Biochemist: The target is a DUF234 domain-containing protein: MGFVNPFLAFYLGPLSRYRADIELGAGPDVVQALYEAMSEHLGQVYEEAFRDHLRRRAAARELGPRVVAVGPWWKDDGQDEIDAVVLAEPARTRVPVLVGEAEWSRTVDAERLRARLSRKAAKLTGDVDALTYAVCAREEVTHVREGVLPITAADVFRP

The starting binder is a nanobody: QVQLVESGGGLVQPGGRLRLSCAASGFDFSTANMQWYRQSPGTERELVAAILSFGKRPEYGDSVKGRFTISRDNAKTTVYLEMNSLKPEDTATYYCSAIINFREYWGRGTQVTVSS

Here is the predicted structure of the unmutated complex.
Amino acid sequence: MGFVNPFLAFYLGPLSRYRADIELGAGPDVVQALYEAMSEHLGQVYEEAFRDHLRRRAAARELGPRVVAVGPWWKDDGQDEIDAVVLAEPARTRVPVLVGEAEWSRTVDAERLRARLSRKAAKLTGDVDALTYAVCAREEVTHVREGVLPITAADVFRP
Amino acid sequence: QVQLVESGGGLVQPGGRLRLSCAASGFDFSTANMQWYRQSPGTERELVAAILSFGKRPEYGDSVKGRFTISRDNAKTTVYLEMNSLKPEDTATYYCSAIINFREYWGRGTQVTVSS
């Protein structure tokens, strides 16, 4: 299940928990807390939309042959999270072939995000140099190099 | 219009080598995902090799790994398949394929026959 209408996700998400304060003309501290909750919620919705986009590419074989799964990943202790891991099954073993992150920022520097993703992915696989790195921003991904798949909101929400 | 034209097939003896080429036109080659498939009569097409526009490491079918190498030359808009240590089991029609914007395109194929 994914939200394709971000207004509904926004209205049904954390903003509804502050509805009474909003209706009463809340003070600056409540307004700031609402902006922070809105930003977190939009980030989470964008992450799921990003994974859905990768699933569409996987179904079209645009992420390589034999892709079997796309999903988030985290370590058991919750310290590290990766927004998207794409698994392929070239033999009877599932292996990561792509890791990705989405940021709700107009512009994202691919070199910075790839470096962060590579450090996290070292806990997932011993061959981080073989991975494709998907970097997702709202409008622009800068410093794109070989091995990086740049994605924008225009790609994510294209019908 | 998208065109994919394979060449380089032929008859070789077991243990021989061939180099296949696929000349591509009609699309932005640098963003396309390129593949080689093969098919013998009465069988389904099988993946031989794949090379993504944004990935570093090609993928190979199990039966050809270590013997075949896929590569691409974006300046020449051409993908290659270097085939070494050929076996009779490699006899097939080899097809070049491109995936572009959720659509898949195929060449006409080139015949490779490995026989003594």

Where do they meet?

Structural biologist: Numbering sequentially along each chain, without an antibody scheme, the site centres on the target's Arg61 to Arg66 loop. The binder's CDR3 lies against the preceding helix, while CDR2 reaches toward target Ala130 and Gly147. All structures and binding outcomes here are computed, not measured.

Biochemist: The first candidate is A50W+L52P, in CDR2. Binder Ala50 touches target Pro65, and Leu52 touches target Leu63 and Gly64. What happens to binding?

Structural biologist: It is predicted to improve, making this the running best. Trp50 covers all three target residues and hydrogen-bonds to the target's Arg61 backbone, while Pro52 makes no consistent contact. The broad indole plausibly suits this loop, though the two mutations are not separated.

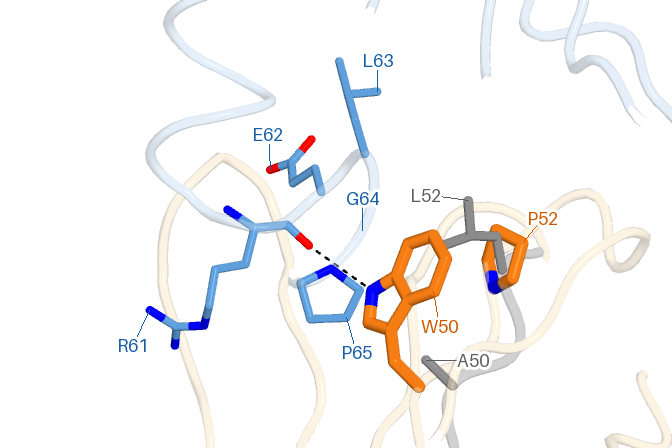
A50W+L52P beside target Arg61 to Pro65, with old side chains gray, new ones orange and target residues blue. Only one of the repeated predictions is pictured each time, with dashes for its possible hydrogen bonds; the description keeps to bonds found in a majority of the models.

Biochemist: R57M replaces the binder's CDR2 Arg57, which forms a salt bridge with target Asp127 and rests on Ala130. Better, worse or a tie?

Structural biologist: Worse, by prediction. No reliable pose emerges, so the new contacts are unknown. Losing a positive charge near the target's aspartate may be the cost.

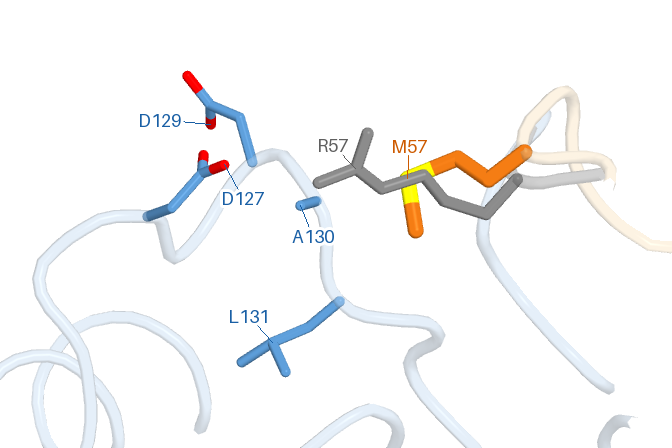
R57M with target Asp127, Asp129, Ala130 and Leu131.

Biochemist: In CDR2, Phe54 touches target Thr132 and Leu149. In CDR3, Phe102 lies against target Arg56, Arg57, Ala60 and Glu62. Is F54L+F102M an improvement?

Structural biologist: Yes, a large predicted one, and both mutations carry forward. Leu54 meets target Glu146 and Gly147. Met102 keeps the helix contacts and a backbone hydrogen bond to target Glu62. Elsewhere, binder Thr31 gains target Pro150, and binder Lys56 trades target Glu146 for Ala130. Slimmer side chains may let the loops settle better, but neither mutation can take sole credit.

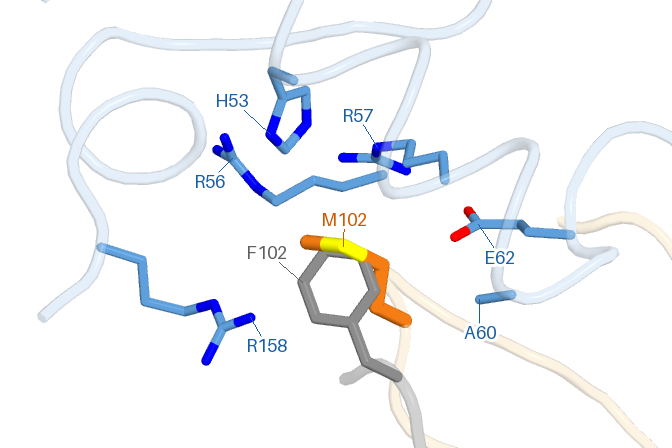
F102M with target Arg56, Arg57, Ala60 and Glu62.

Biochemist: E59D+M102I changes that methionine on the helix, plus CDR2 Glu59, which touches target Pro65 and pairs with Arg66. How does it rank against the running best?

Structural biologist: Far below it in predicted binding, and its placement is too uncertain to read contacts. A shorter acid or a beta-branched side chain against the helix could be responsible.

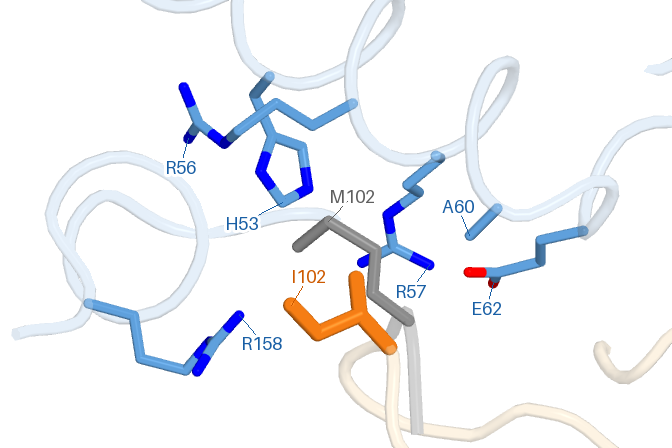
M102I laid onto the earlier design's pose, near target Arg56, Arg57, Ala60 and Glu62.

Biochemist: CDR1 Asn33 hydrogen-bonds to the target's Glu62 backbone. CDR3 Asn101 bonds to target Arg57 and Asp155, and through its backbone to Glu62. What happens with N33A+N101D?

Structural biologist: Predicted binding weakens. Ala33 only grazes target Glu62. Asp101 forms salt bridges with target Arg57 and Arg158 but sits near the negative Asp155, and binder Tyr37 gains a bond to target Arg61. The lost Asn33 bond, the repulsion, or both may outweigh those gains.

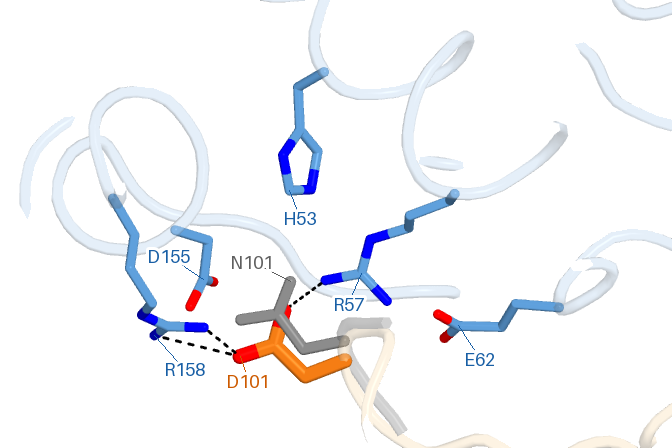
N101D with target Arg57, Glu62, Asp155 and Arg158.

Biochemist: W50A+N101P replaces that same Asn101, along with the tryptophan covering target Leu63 to Pro65. Would you call it better, worse or a tie?

Structural biologist: Much worse in the prediction, with no dependable pose. Alanine offers little packing surface, and proline restricts the backbone and lacks an amide hydrogen to donate, so either could hurt.

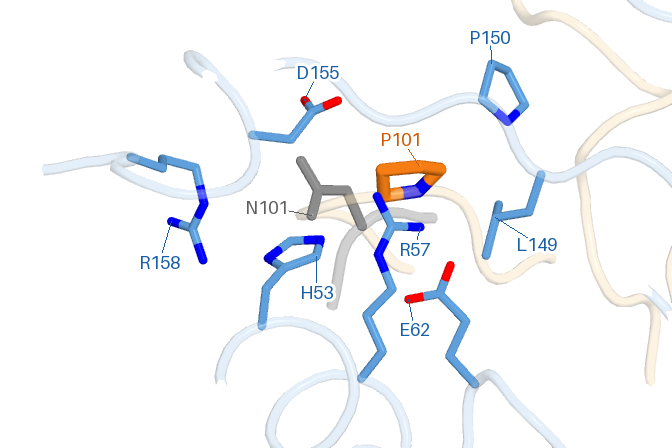
N101P laid onto the earlier design's pose, near target Arg57, Glu62 and Asp155.

Biochemist: Binder Arg57 now contacts target Asp127, Ala130 and the Pro96 backbone, while Asn101 still bonds to target Arg57 and Asp155. Does R57H+N101S improve on the running best?

Structural biologist: No, it is a large predicted step backward. His57 makes just a hydrogen bond to target Asp127, and Ser101 retains only the backbone bond to target Glu62. Binder Ile99 also loses target Ala60. Both replacements may be too short for the former partners.

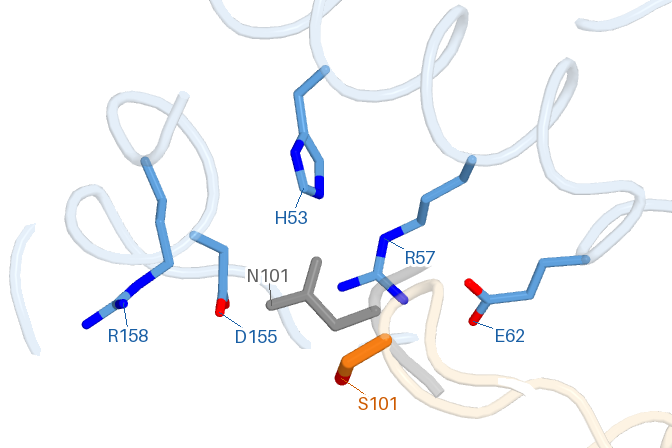
N101S with target Arg57, Glu62 and Asp155.

Biochemist: Binder Leu54 rests against target Glu146 and Gly147. Where does L54H rank?

Structural biologist: Above the running best in predicted binding, so it takes over. His54 touches target Ala130 and Gly147 and hydrogen-bonds to Thr132 and the Ala130 backbone. Binder Lys56 adds contact with target Asp129. This patch seems to suit a ring that can both pack and satisfy polar groups.

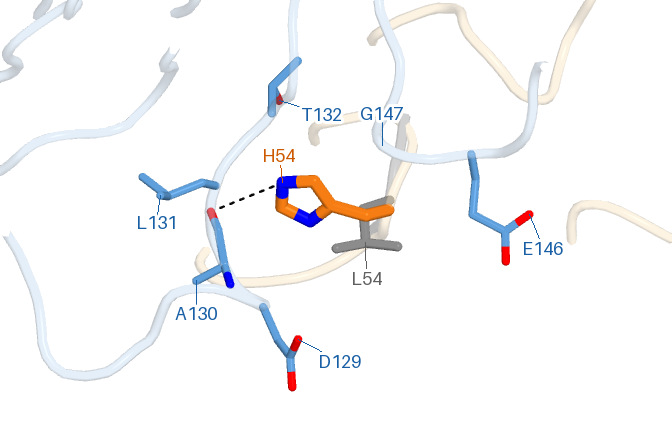
L54H with target Ala130, Thr132, Glu146 and Gly147.

Biochemist: CDR1 Ser30 only brushes target Arg145, Glu146 and Gly147. What does S30H do to binding?

Structural biologist: Predicted binding is roughly unchanged, so serine stays. His30 bonds to the target's Val144 backbone and leans on Arg145. At this edge, new contacts may merely replace interactions with water.

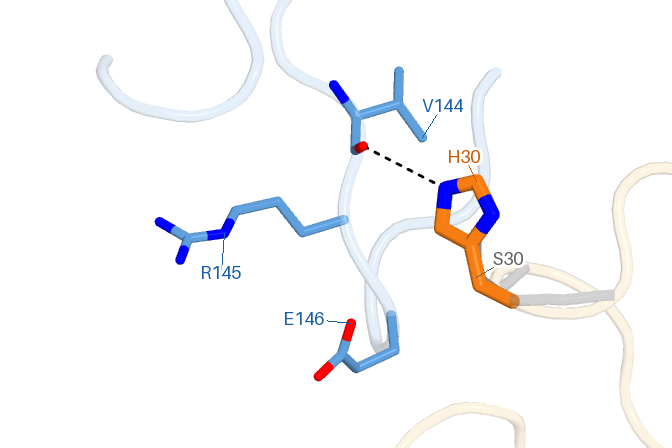
S30H with target Val144, Arg145 and Glu146.

Biochemist: N33D changes the binder asparagine that bonds to the target's Glu62 backbone. Better, worse or a tie?

Structural biologist: Far worse, as modelled. The binder adopts a different pose, with Asp33 forming a salt bridge to target Arg55. Aspartate cannot donate a hydrogen bond as asparagine does, which may undermine the original arrangement.

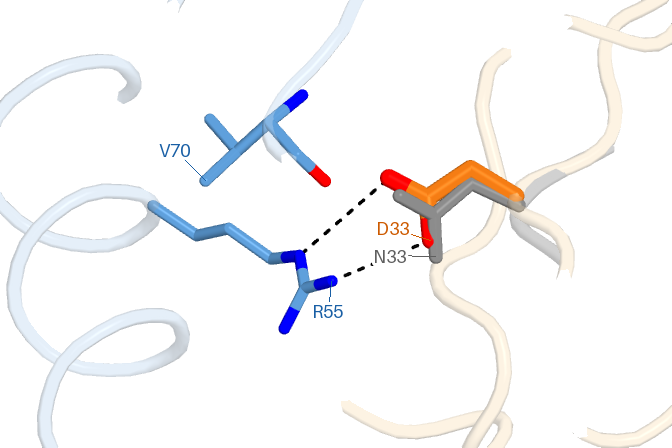
N33D with target Arg55 and Val70, the old binder laid onto the new pose.

Biochemist: Binder Trp50 covers target Leu63 to Pro65, and binder Glu59 meets target Pro65 and Arg66. Is W50A+E59D an improvement?

Structural biologist: No, predicted binding falls sharply. Ala50 reaches only target Pro65, while Asp59 keeps both partners. Binder His54 loses its bond to target Thr132, and framework Asp62 loses its salt bridge to target Arg66. Reduced loop coverage may loosen neighbouring contacts, though the shorter acid could contribute.

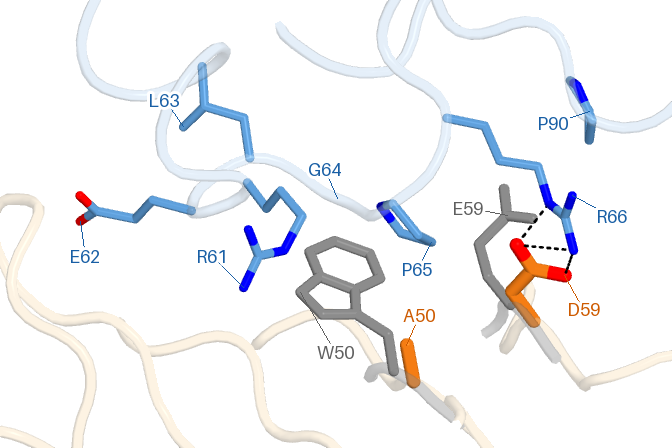
W50A+E59D with target Arg61 to Arg66 and Pro90.

Biochemist: S30A+K56S changes the lightly engaged CDR1 serine and the CDR2 lysine lying against target Asp129 and Ala130. How does it rank?

Structural biologist: Level with the running best in the prediction, so neither mutation is kept. Ala30 touches target Glu146, Ser56 retains target Ala130, and binder His54 adds target Leu131. The lysine's length and charge appear dispensable in this combination.

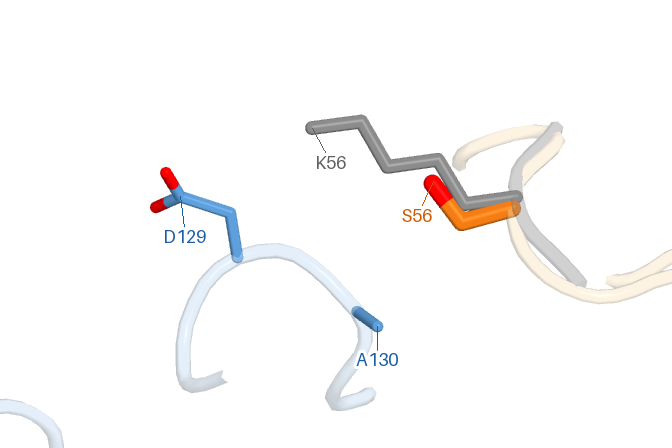
K56S with target Asp129 and Ala130.

Biochemist: N101Q lengthens the binder amide that bonds to target Arg57 and Asp155. What happens to binding?

Structural biologist: Little change is predicted, and asparagine stays. Gln101 keeps the backbone bond to target Glu62 and swaps those other partners for Arg158. The new bond may compensate, or the original side-chain bonds may contribute little.

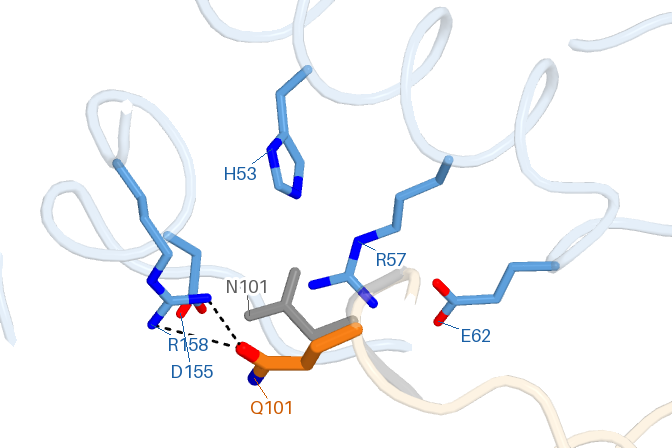
N101Q with target Arg57, Glu62, Asp155 and Arg158.

Biochemist: Binder His54 bonds to target Ala130 and Thr132, and binder Glu59 pairs with target Arg66. Is H54F+E59D better, worse or a tie?

Structural biologist: Much worse, by prediction. Phe54 lies against target Thr132 and Leu149, with a backbone bond to Gly147, and Asp59 keeps the salt bridge. Binder Trp50 regains its bond to target Arg61, but binder Ser53 loses its bond to target Gly147, and Lys56 leaves target Asp129 and Ala130. Losing histidine's polar bonds is a plausible cause, although E59D again clouds the attribution.

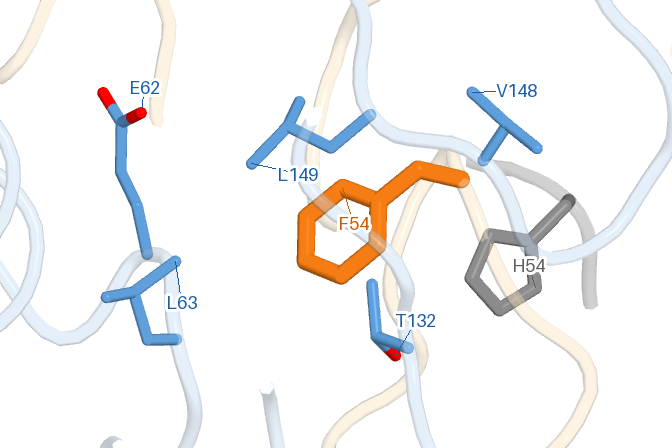
H54F with target Thr132, Val148 and Leu149, the old binder laid onto the new pose.

Biochemist: N33L+N101A replaces both binder asparagines around target Glu62, including the one reaching target Arg57 and Asp155. Does it beat the running best?

Structural biologist: No, it is a major predicted setback. Leu33 only skims target Glu62 to Gly64, and Ala101 keeps just its backbone bond. Binder Trp50 loses target Leu63, while binder His54 and Tyr60 lose bonds to target Thr132 and Arg66, respectively. One or both amides probably help position the wider interface.

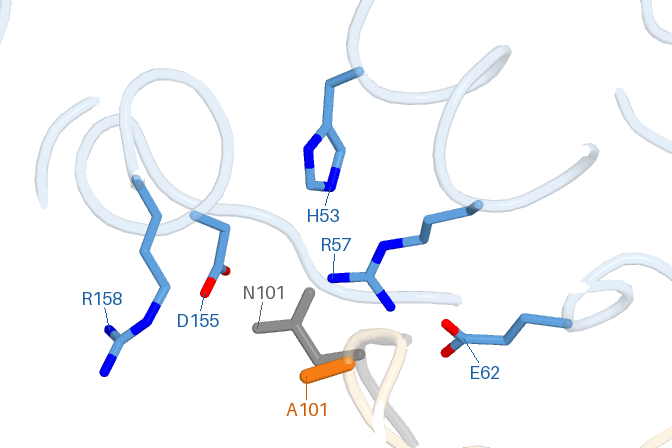
N101A with target Arg57, Glu62 and Asp155.

Biochemist: Which design is best overall?

Structural biologist: The one carrying A50W+L52P+F54H+F102M, predicted to bind far better than the start, with a confidently modelled interface: QVQLVESGGGLVQPGGRLRLSCAASGFDFSTANMQWYRQSPGTERELVAWIPSHGKRPEYGDSVKGRFTISRDNAKTTVYLEMNSLKPEDTATYYCSAIINMREYWGRGTQVTVSS

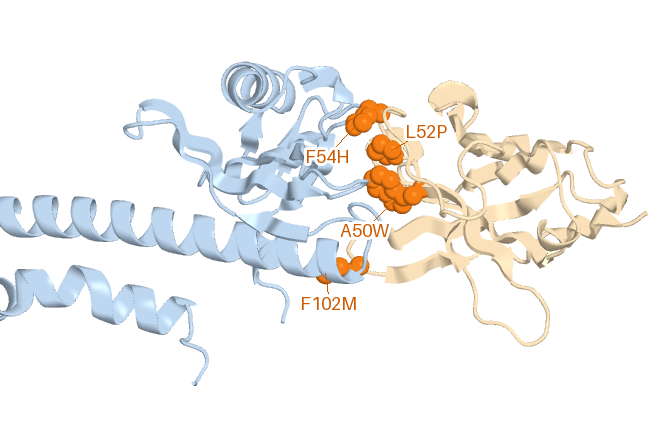
The whole final complex, with the target pale blue, the binder pale orange and side chains that differ from the start as orange spheres.

Biochemist: So what does this target want from a binder?

Structural biologist: The predictions favor broad packing over its central loop, flanked by well-placed hydrogen bonds. On the binder, that means tryptophan at 50 over target Leu63 to Pro65, a neutral amide at 33 for the target's Glu62 backbone, and histidine at 54 for target Ala130 and Thr132. They also favor a long, positive arginine at 57 near target Asp127, either asparagine or glutamine at 101, and flexible methionine at 102 against the helix. Single mutations support the choices at 33, 54 and 57, whereas Trp50, Pro52 and Met102 are supported only in pairs. Binder positions 30 and 56 look tolerant.

The predictions argue against an acid at 33 or methionine at 57. With less certainty, because the mutations come paired, they disfavor nonpolar residues at 33, shrinking Trp50 and removing the amide at 101. Binder Glu59 is also worth keeping: every candidate with aspartate there fares far worse, although its own contacts do not explain why and it is never changed alone.